Single and paired replacements in a minibinder against a DUF1795 protein

The target is a DUF1795 domain-containing protein from Paracoccus.

Target sequence: MSTCRTESFTLTLPDEWADRSMITWVAPPSANYQVLPNLLCSRGELQQGETLDGFVNRQLRGLMAQVRNFDLMSRQNVEFGGRPAVELVFAMTPQSVVLKQRQLFFQADPDGAMVDTVVATAARENFDELASVFESIFQSVSWN

Starting minibinder sequence: MEPTIIGVYVKHINGKLKLVTIVKRGKEGFAIVKNLETDDEPVEIPAELIERDSGRLDVFLLEQ

The two are predicted to dock like this:
Amino acid sequence: MSTCRTESFTLTLPDEWADRSMITWVAPPSANYQVLPNLLCSRGELQQGETLDGFVNRQLRGLMAQVRNFDLMSRQNVEFGGRPAVELVFAMTPQSVVLKQRQLFFQADPDGAMVDTVVATAARENFDELASVFESIFQSVSWN
Amino acid sequence: MEPTIIGVYVKHINGKLKLVTIVKRGKEGFAIVKNLETDDEPVEIPAELIERDSGRLDVFLLEQ
């Protein structure tokens, strides 16, 4: 049984249908930001036999091979709301602007195949001033 | 109107690992999609942006 939950309603969907939606929260618009600071939530899926570390390795391999100026700053096993997670911090230039991201990868169901990802993004030049905001957001996690 | 990046993520789309950059230009949205498994140039595709409360945007990529 799969569910689609919005603020207004809930639907029950066939199990074989894929959730292709994505949610981003963005800071208020400002003339000073070519990249609005944002938090994006996405879901991926483990390949058969793939561990969470393997999933992250697959993401990194693609980024390192194909994205301009990819600069991995840290990779750590961390706790996210008391659950095991992998944290990446890196910079890259996917278009014309240097971005910095802090990504958390975790499995809400440790026996399932779904990988949840929460991604904090800002322009690299602005990221350090926003780091405490992103940390507060990540520390606020609670599980349903 | 200047485009603004409002999200960047990696996901498998149609069986290929892609880097997706979500861009807002005024009230319209689009995605710049880079295949991370090839040297192909990025492709721009339309995206529907649905504004919710508190700065939340629900993003739907329109498949090519």

All structures here are predicted, and each verdict on binding is computed from their interfaces, not measured.

1. With the starting design as the reference, the first variant changes binder aspartate 53 to tyrosine. The aspartate, on the fourth strand, lies near the target's Glu7, another negative charge. The variant scores far below the reference and has no reliable binding pose. Removing a repulsion would ordinarily help, so the contacts do not explain this result.

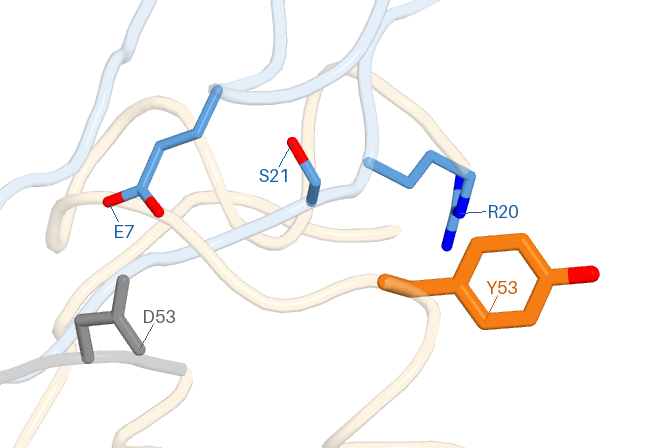
Aspartate 53 to tyrosine, overlaid on the reference pose, with the old side chain gray, the new one orange, and target Glu7, Arg20 and Ser21 blue. Here and below, any dashes link polar atoms that lie close in one sampled model; only those that persist from model to model count as bonds in the text.

2. Two replacements fall on the binder's first strand: valine 8 to glutamate and lysine 11 to phenylalanine. The valine rests against target Leu99, its backbone hydrogen-bonded to Gln101, while the lysine bonds to the backbone of target Arg43. Together they are expected to hurt binding badly, and the binder cannot be placed with confidence. Burying a charge or losing the lysine's hydrogen bond could each be responsible.

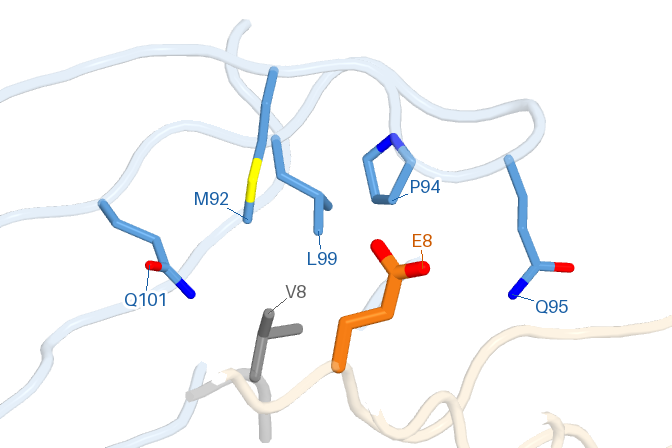
Valine 8 to glutamate, with target Met92, Leu99 and Gln101.

3. This variant changes asparagine 35 to alanine and leucine 36 to tyrosine, where the binder's third strand runs into a loop. The asparagine only grazes target Gln66, whereas the leucine lies against Gly62 and Leu63 on a target helix. The result is a much poorer predicted binder with no dependable pose. A tyrosine ring may fit the helix badly, though the two effects cannot be separated.

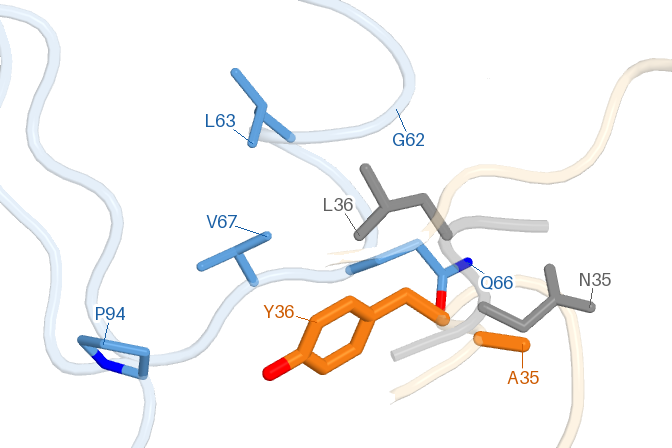
Asparagine 35 to alanine and leucine 36 to tyrosine, with target Gly62, Leu63 and Gln66.

4. Binder leucine 36 to valine, made alone, alters the same contact with target Gly62 and Leu63. It scores far below the reference, leaving the pose uncertain. Glycine leaves a hollow on a helix surface, and leucine may reach into it where the shorter valine cannot. A need for leucine's particular shape would also fit the tyrosine variant.

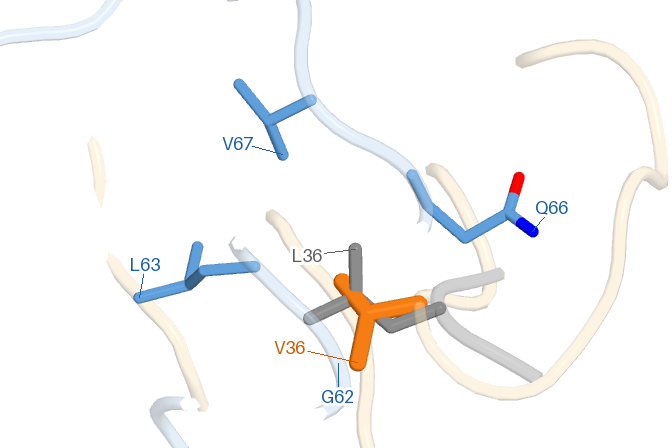
Leucine 36 to valine, overlaid on the reference pose, with target Gly62, Leu63, Gln66 and Val67.

5. Glycine 7 to histidine adds a side chain to the binder's first strand, where the glycine only brushes target Asn38 and Leu40. Predicted binding is far poorer, and no convincing complex emerges. Sparse contact need not mean spare room: glycine may be what lets this strand lie close to the target's sheet.

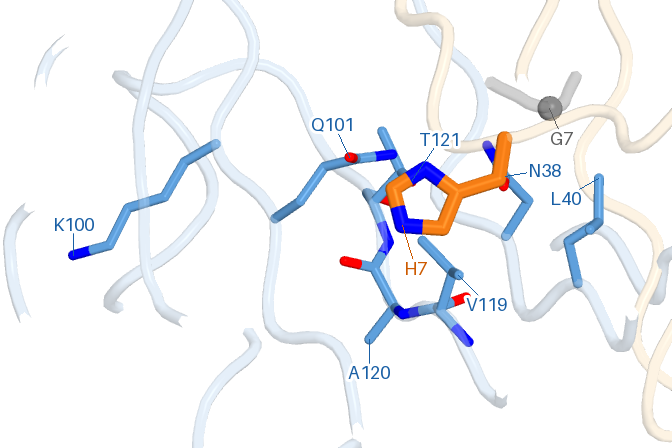
Glycine 7 to histidine, overlaid on the reference pose, with target Asn38, Leu40 and Gln101.

6. Earlier on that strand comes threonine 4 to valine. The threonine sits against Val35 and Leu36 in a target loop. This variant scores above the reference and takes its place. Val4 keeps both contacts and adds target Gln34, while elsewhere binder Asp53 is no longer close to target Glu7. Valine has nearly threonine's shape, with a methyl in place of the hydroxyl, which probably suits these nonpolar neighbours better.

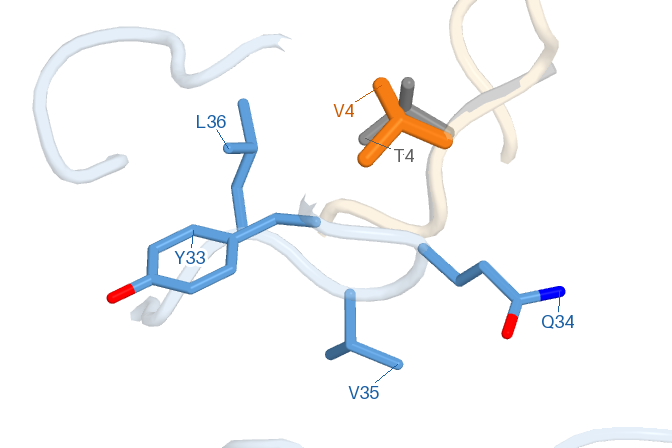
Threonine 4 to valine, with target Tyr33, Gln34, Val35 and Leu36.

7. Glycine 7 to methionine is paired with valine 10 to tyrosine, both on the binder's first strand. The glycine lightly meets target Asn38 and Leu40, and the valine nestles against Gln59 and Leu63 of the target helix. The pair is expected to hurt binding severely and gives no trustworthy pose. Both replacements add bulk, so crowding is plausible, as with histidine at position 7, but neither can be blamed individually.

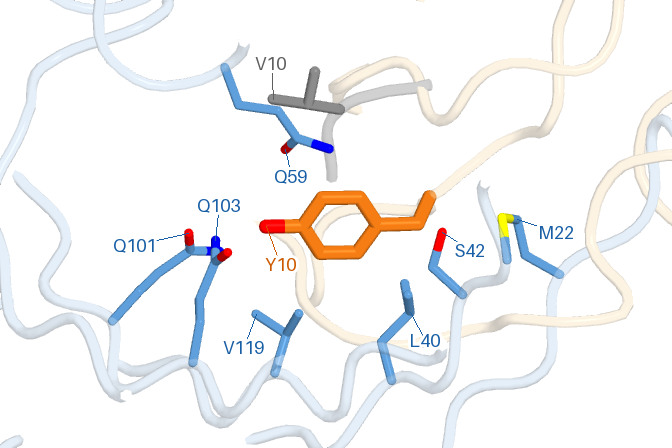
Valine 10 to tyrosine, overlaid on the reference pose, with target Leu40, Gln59 and Gln101.

8. Binder valine 8 to isoleucine adds one carbon to the side chain that touches target Leu99, beside the backbone bond to target Gln101. The variant falls far below the reference, and its placement is unreliable. Isoleucine preserves valine's nonpolar character and its branching next to the backbone, so the likely difficulty is size.

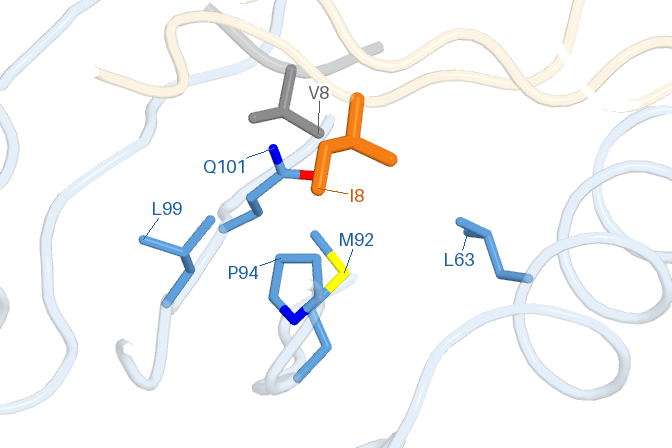
Valine 8 to isoleucine, with target Leu63, Met92, Leu99 and Gln101.

9. Binder valine 8 to leucine offers target Leu99 a different shape, with the branch one carbon farther out. This too is a far poorer predicted binder, without a settled pose. Glutamate, isoleucine and leucine all reach farther than valine, which suggests a tight space, although the glutamate came with a second replacement.

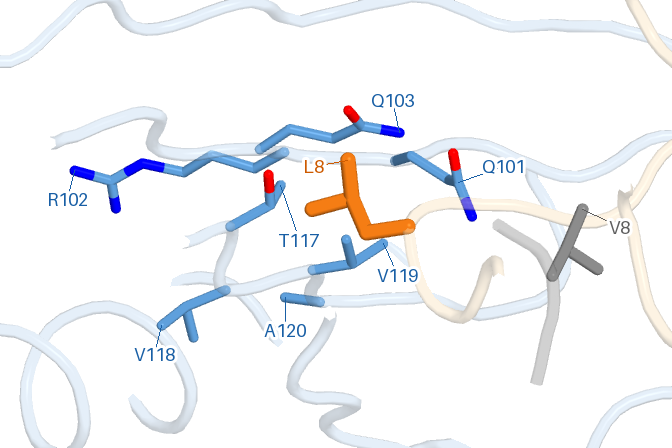
Valine 8 to leucine, overlaid on the reference pose, with target Gln101, Gln103 and Val119.

10. Next along the binder strand is tyrosine 9 to valine. The tyrosine lies against Met22 and Leu40 on the target's strands. The variant scores far above the reference and becomes the new one, carrying Val4 and Val9. Val9 touches only target Leu40, but binder Lys11 and Leu61 now reach target Met22, and Lys11 gains a hydrogen bond to target Ser42. The ring may have held the surfaces apart, whereas a compact, strand-favoring valine lets its neighbours settle in.

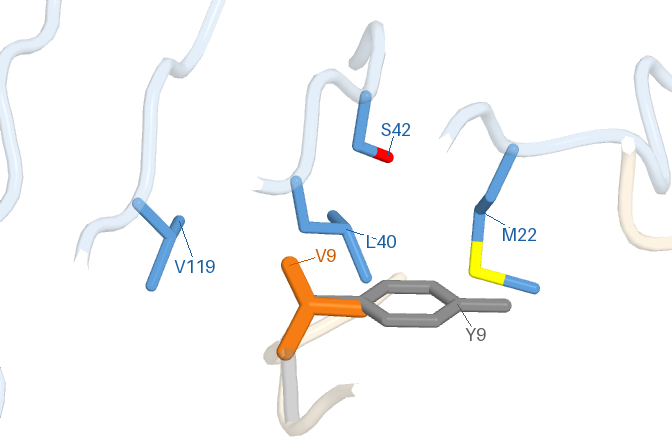
Tyrosine 9 to valine, with target Met22, Leu40, Ser42 and Val119.

11. On the binder's second strand, leucine 17 to phenylalanine changes a residue that leans on Arg58 and Gln59 of the target helix. The replacement is expected to hurt greatly, and no pose is firm enough to show new contacts. Leucine may fit along the carbon stems of these polar side chains in a way that a broad, rigid ring cannot.

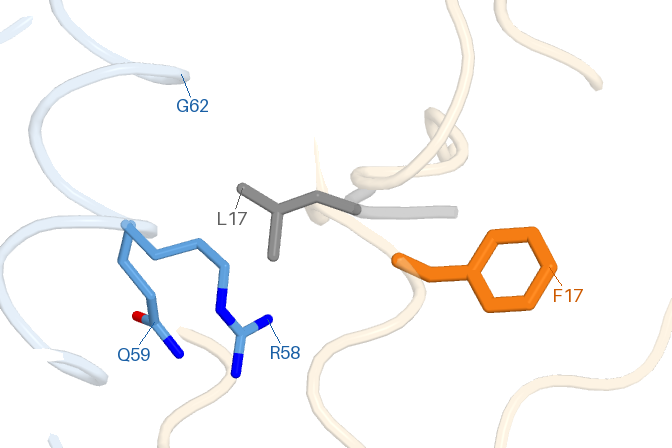
Leucine 17 to phenylalanine, overlaid on the reference pose, with target Arg58, Gln59 and Gly62.

12. Isoleucine 6 to serine puts a small polar residue on the binder's first strand. The isoleucine contacts target Val26, and its backbone hydrogen-bonds to target Thr24 and Asn38. A much poorer predicted binder results, with its position on the target in doubt. Serine gives up nonpolar surface and favors strands less, so it may weaken both the packing and the geometry behind those bonds.

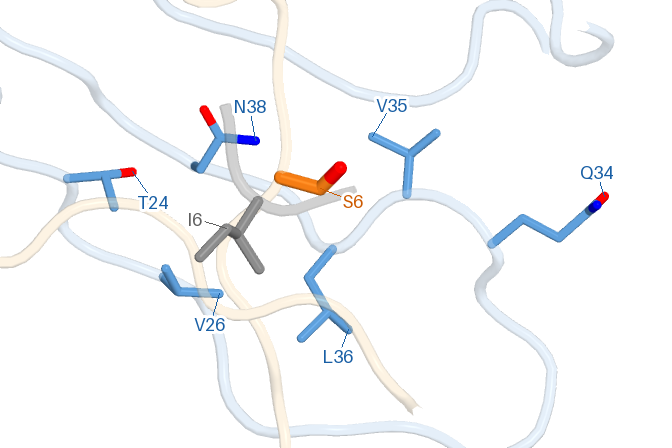
Isoleucine 6 to serine, overlaid on the reference pose, with target Thr24, Val26 and Asn38.

13. This variant changes binder lysine 11 to histidine. In the current reference, the lysine runs along target Arg20 and Met22 and hydrogen-bonds to Ser42. The variant scores far lower and yields no credible pose. Histidine can form hydrogen bonds, but it is shorter, stiffer and mostly uncharged, so it probably cannot reproduce lysine's combination of contacts.

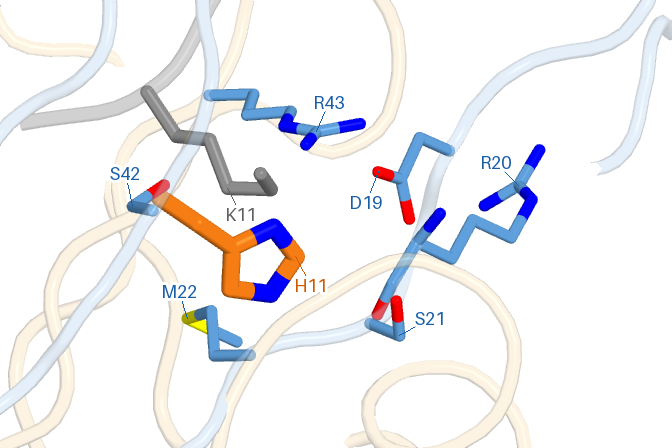
Lysine 11 to histidine, overlaid on the reference pose, with target Arg20, Met22 and Ser42.

14. Binder lysine 11 to asparagine puts a small amide at the same site, by target Arg20, Met22 and Ser42. Predicted binding again drops sharply, and the pose is unresolved. Taken with histidine, this suggests that polarity is not enough and that lysine's length, charge or both matter.

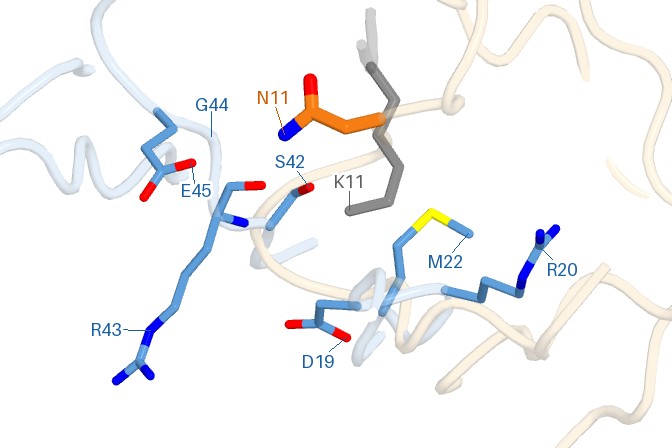
Lysine 11 to asparagine, overlaid on the reference pose, with target Asp19, Arg20, Met22 and Ser42.

15. Valine 4 to glutamine comes with valine 9 to isoleucine. Binder Val4 touches target Gln34, Val35 and Leu36, and binder Val9 touches target Leu40. The variant scores about level with the reference, which is retained. Gln4 keeps the Leu36 contact and hydrogen-bonds to the backbone of target Tyr33, while Ile9 meets target Leu40, Ser42 and Thr117. Elsewhere, binder Ile6 and Leu57 gain packing against target Leu36 and Val26 respectively, and binder Asn14 bonds to target Arg20. Added contacts thus need not improve a prediction; the replacements may each be neutral, or may offset one another.

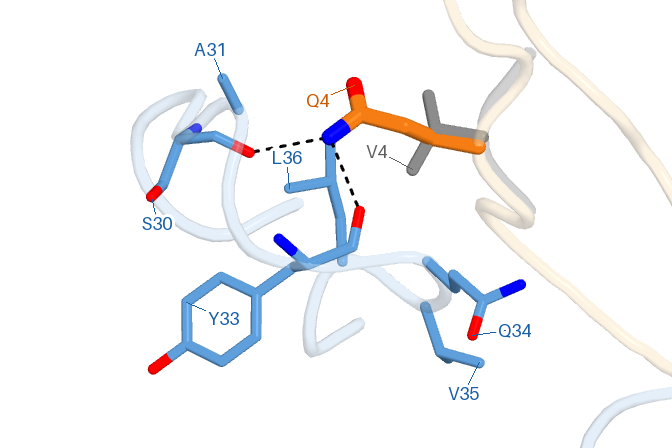
Valine 4 to glutamine, with target Tyr33, Gln34, Val35 and Leu36.

16. On the binder's fifth strand, valine 59 to histidine changes a residue that meets target Met22 through both its side chain and a backbone-to-backbone hydrogen bond. The variant is a far poorer predicted binder. His59 keeps both interactions and adds target Thr24, and binder Lys11 gains a bond to the backbone of target Arg43. However, binder Ile22 loses target Met22, and binder Val4 loses target Gln34. The polar ring may disturb the nonpolar cluster around the methionine, though these modest shifts hardly explain so large a drop.

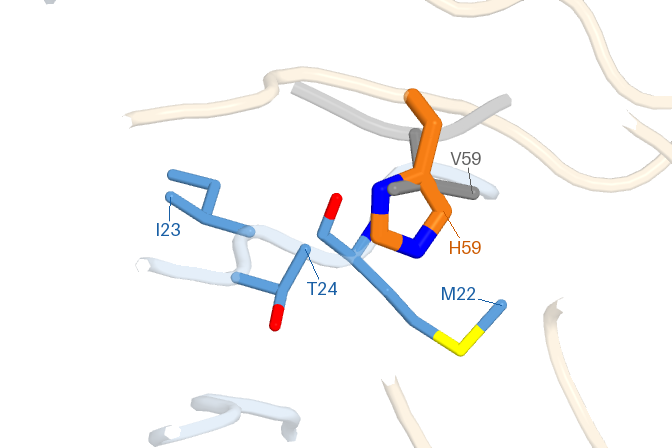
Valine 59 to histidine, with target Met22, Ile23 and Thr24.

17. Histidine 12 to glutamate, on the binder's first strand, accompanies valine 23 to phenylalanine on its second. The histidine makes only glancing contact with target Arg58, and the valine has no consistent target partner. This variant scores above the reference and replaces it. Phe23 and binder Thr21 now rest on target Gln95, and binder Ile5 gains target Val97, while binder Val4 loses target Gln34 and Val35. Glu12 complements Arg58 in charge but still scarcely touches it. Packing against the target's Gln95 loop, charge attraction or both could account for the gain.

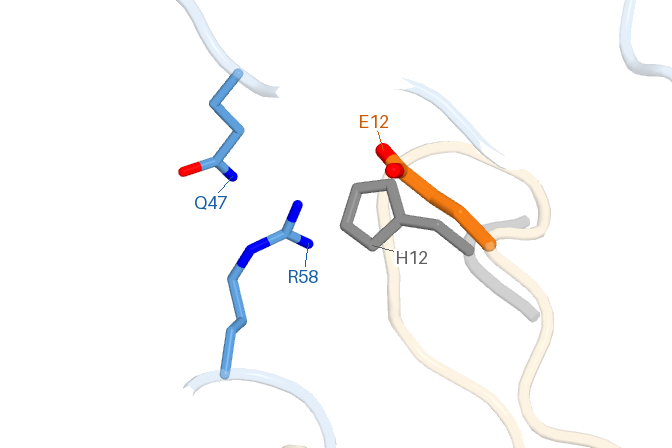
Histidine 12 to glutamate, with target Gln47 and Arg58.

The best design overall is variant 17, a far better predicted binder than the start, with a confidently modelled interface. It carries threonine 4 to valine, tyrosine 9 to valine, histidine 12 to glutamate and valine 23 to phenylalanine.

Final sequence: MEPVIIGVVVKEINGKLKLVTIFKRGKEGFAIVKNLETDDEPVEIPAELIERDSGRLDVFLLEQ

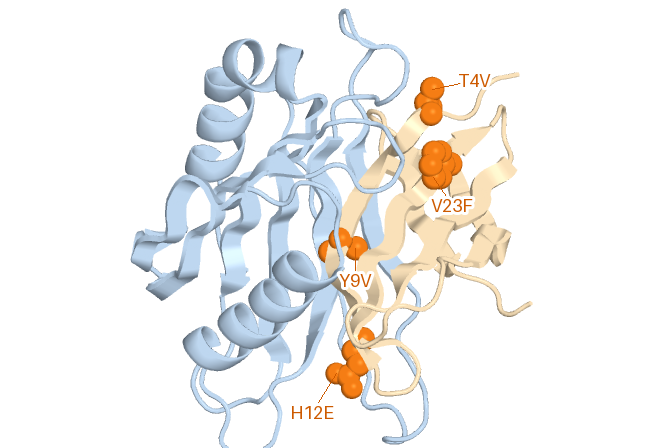
The whole final complex, with the target pale blue, the binder pale orange, and side chains that differ from the start as orange spheres.

The predictions favor a binder that pairs its backbone with this target in two places. Binder Ile5 bonds to target Gln34 and Leu36, while binder Leu57, Val59 and Leu61 bond to target Thr24, Met22 and Arg20. Binder Lys34, Thr38 and Asp39 also hydrogen-bond to target Gln66, and binder Glu63 forms a salt bridge with target Arg20, although no variant tests these four residues.

Along the binder's first strand, the favored side chains are mostly compact and nonpolar: valine over threonine at 4, isoleucine at 6, glycine at 7 and valine at 8, 9 and 10, with glutamine at 4 and isoleucine at 9 tolerated as a pair. Position 11 favors lysine, which can both pack and hydrogen-bond. Leucines at binder positions 17 and 36 suit the target helix, and valine at 59 suits target Met22. Binder Glu12 and Phe23 are supported only in combination.

The predictions argue against extra bulk at binder positions 7, 8 and 17, tyrosine at 9 or 53, histidine at 59, and shorter side chains at 6, 11 and 36. Close fit appears to matter most, since even one carbon added at position 8 or removed at position 36 is expected to be very costly.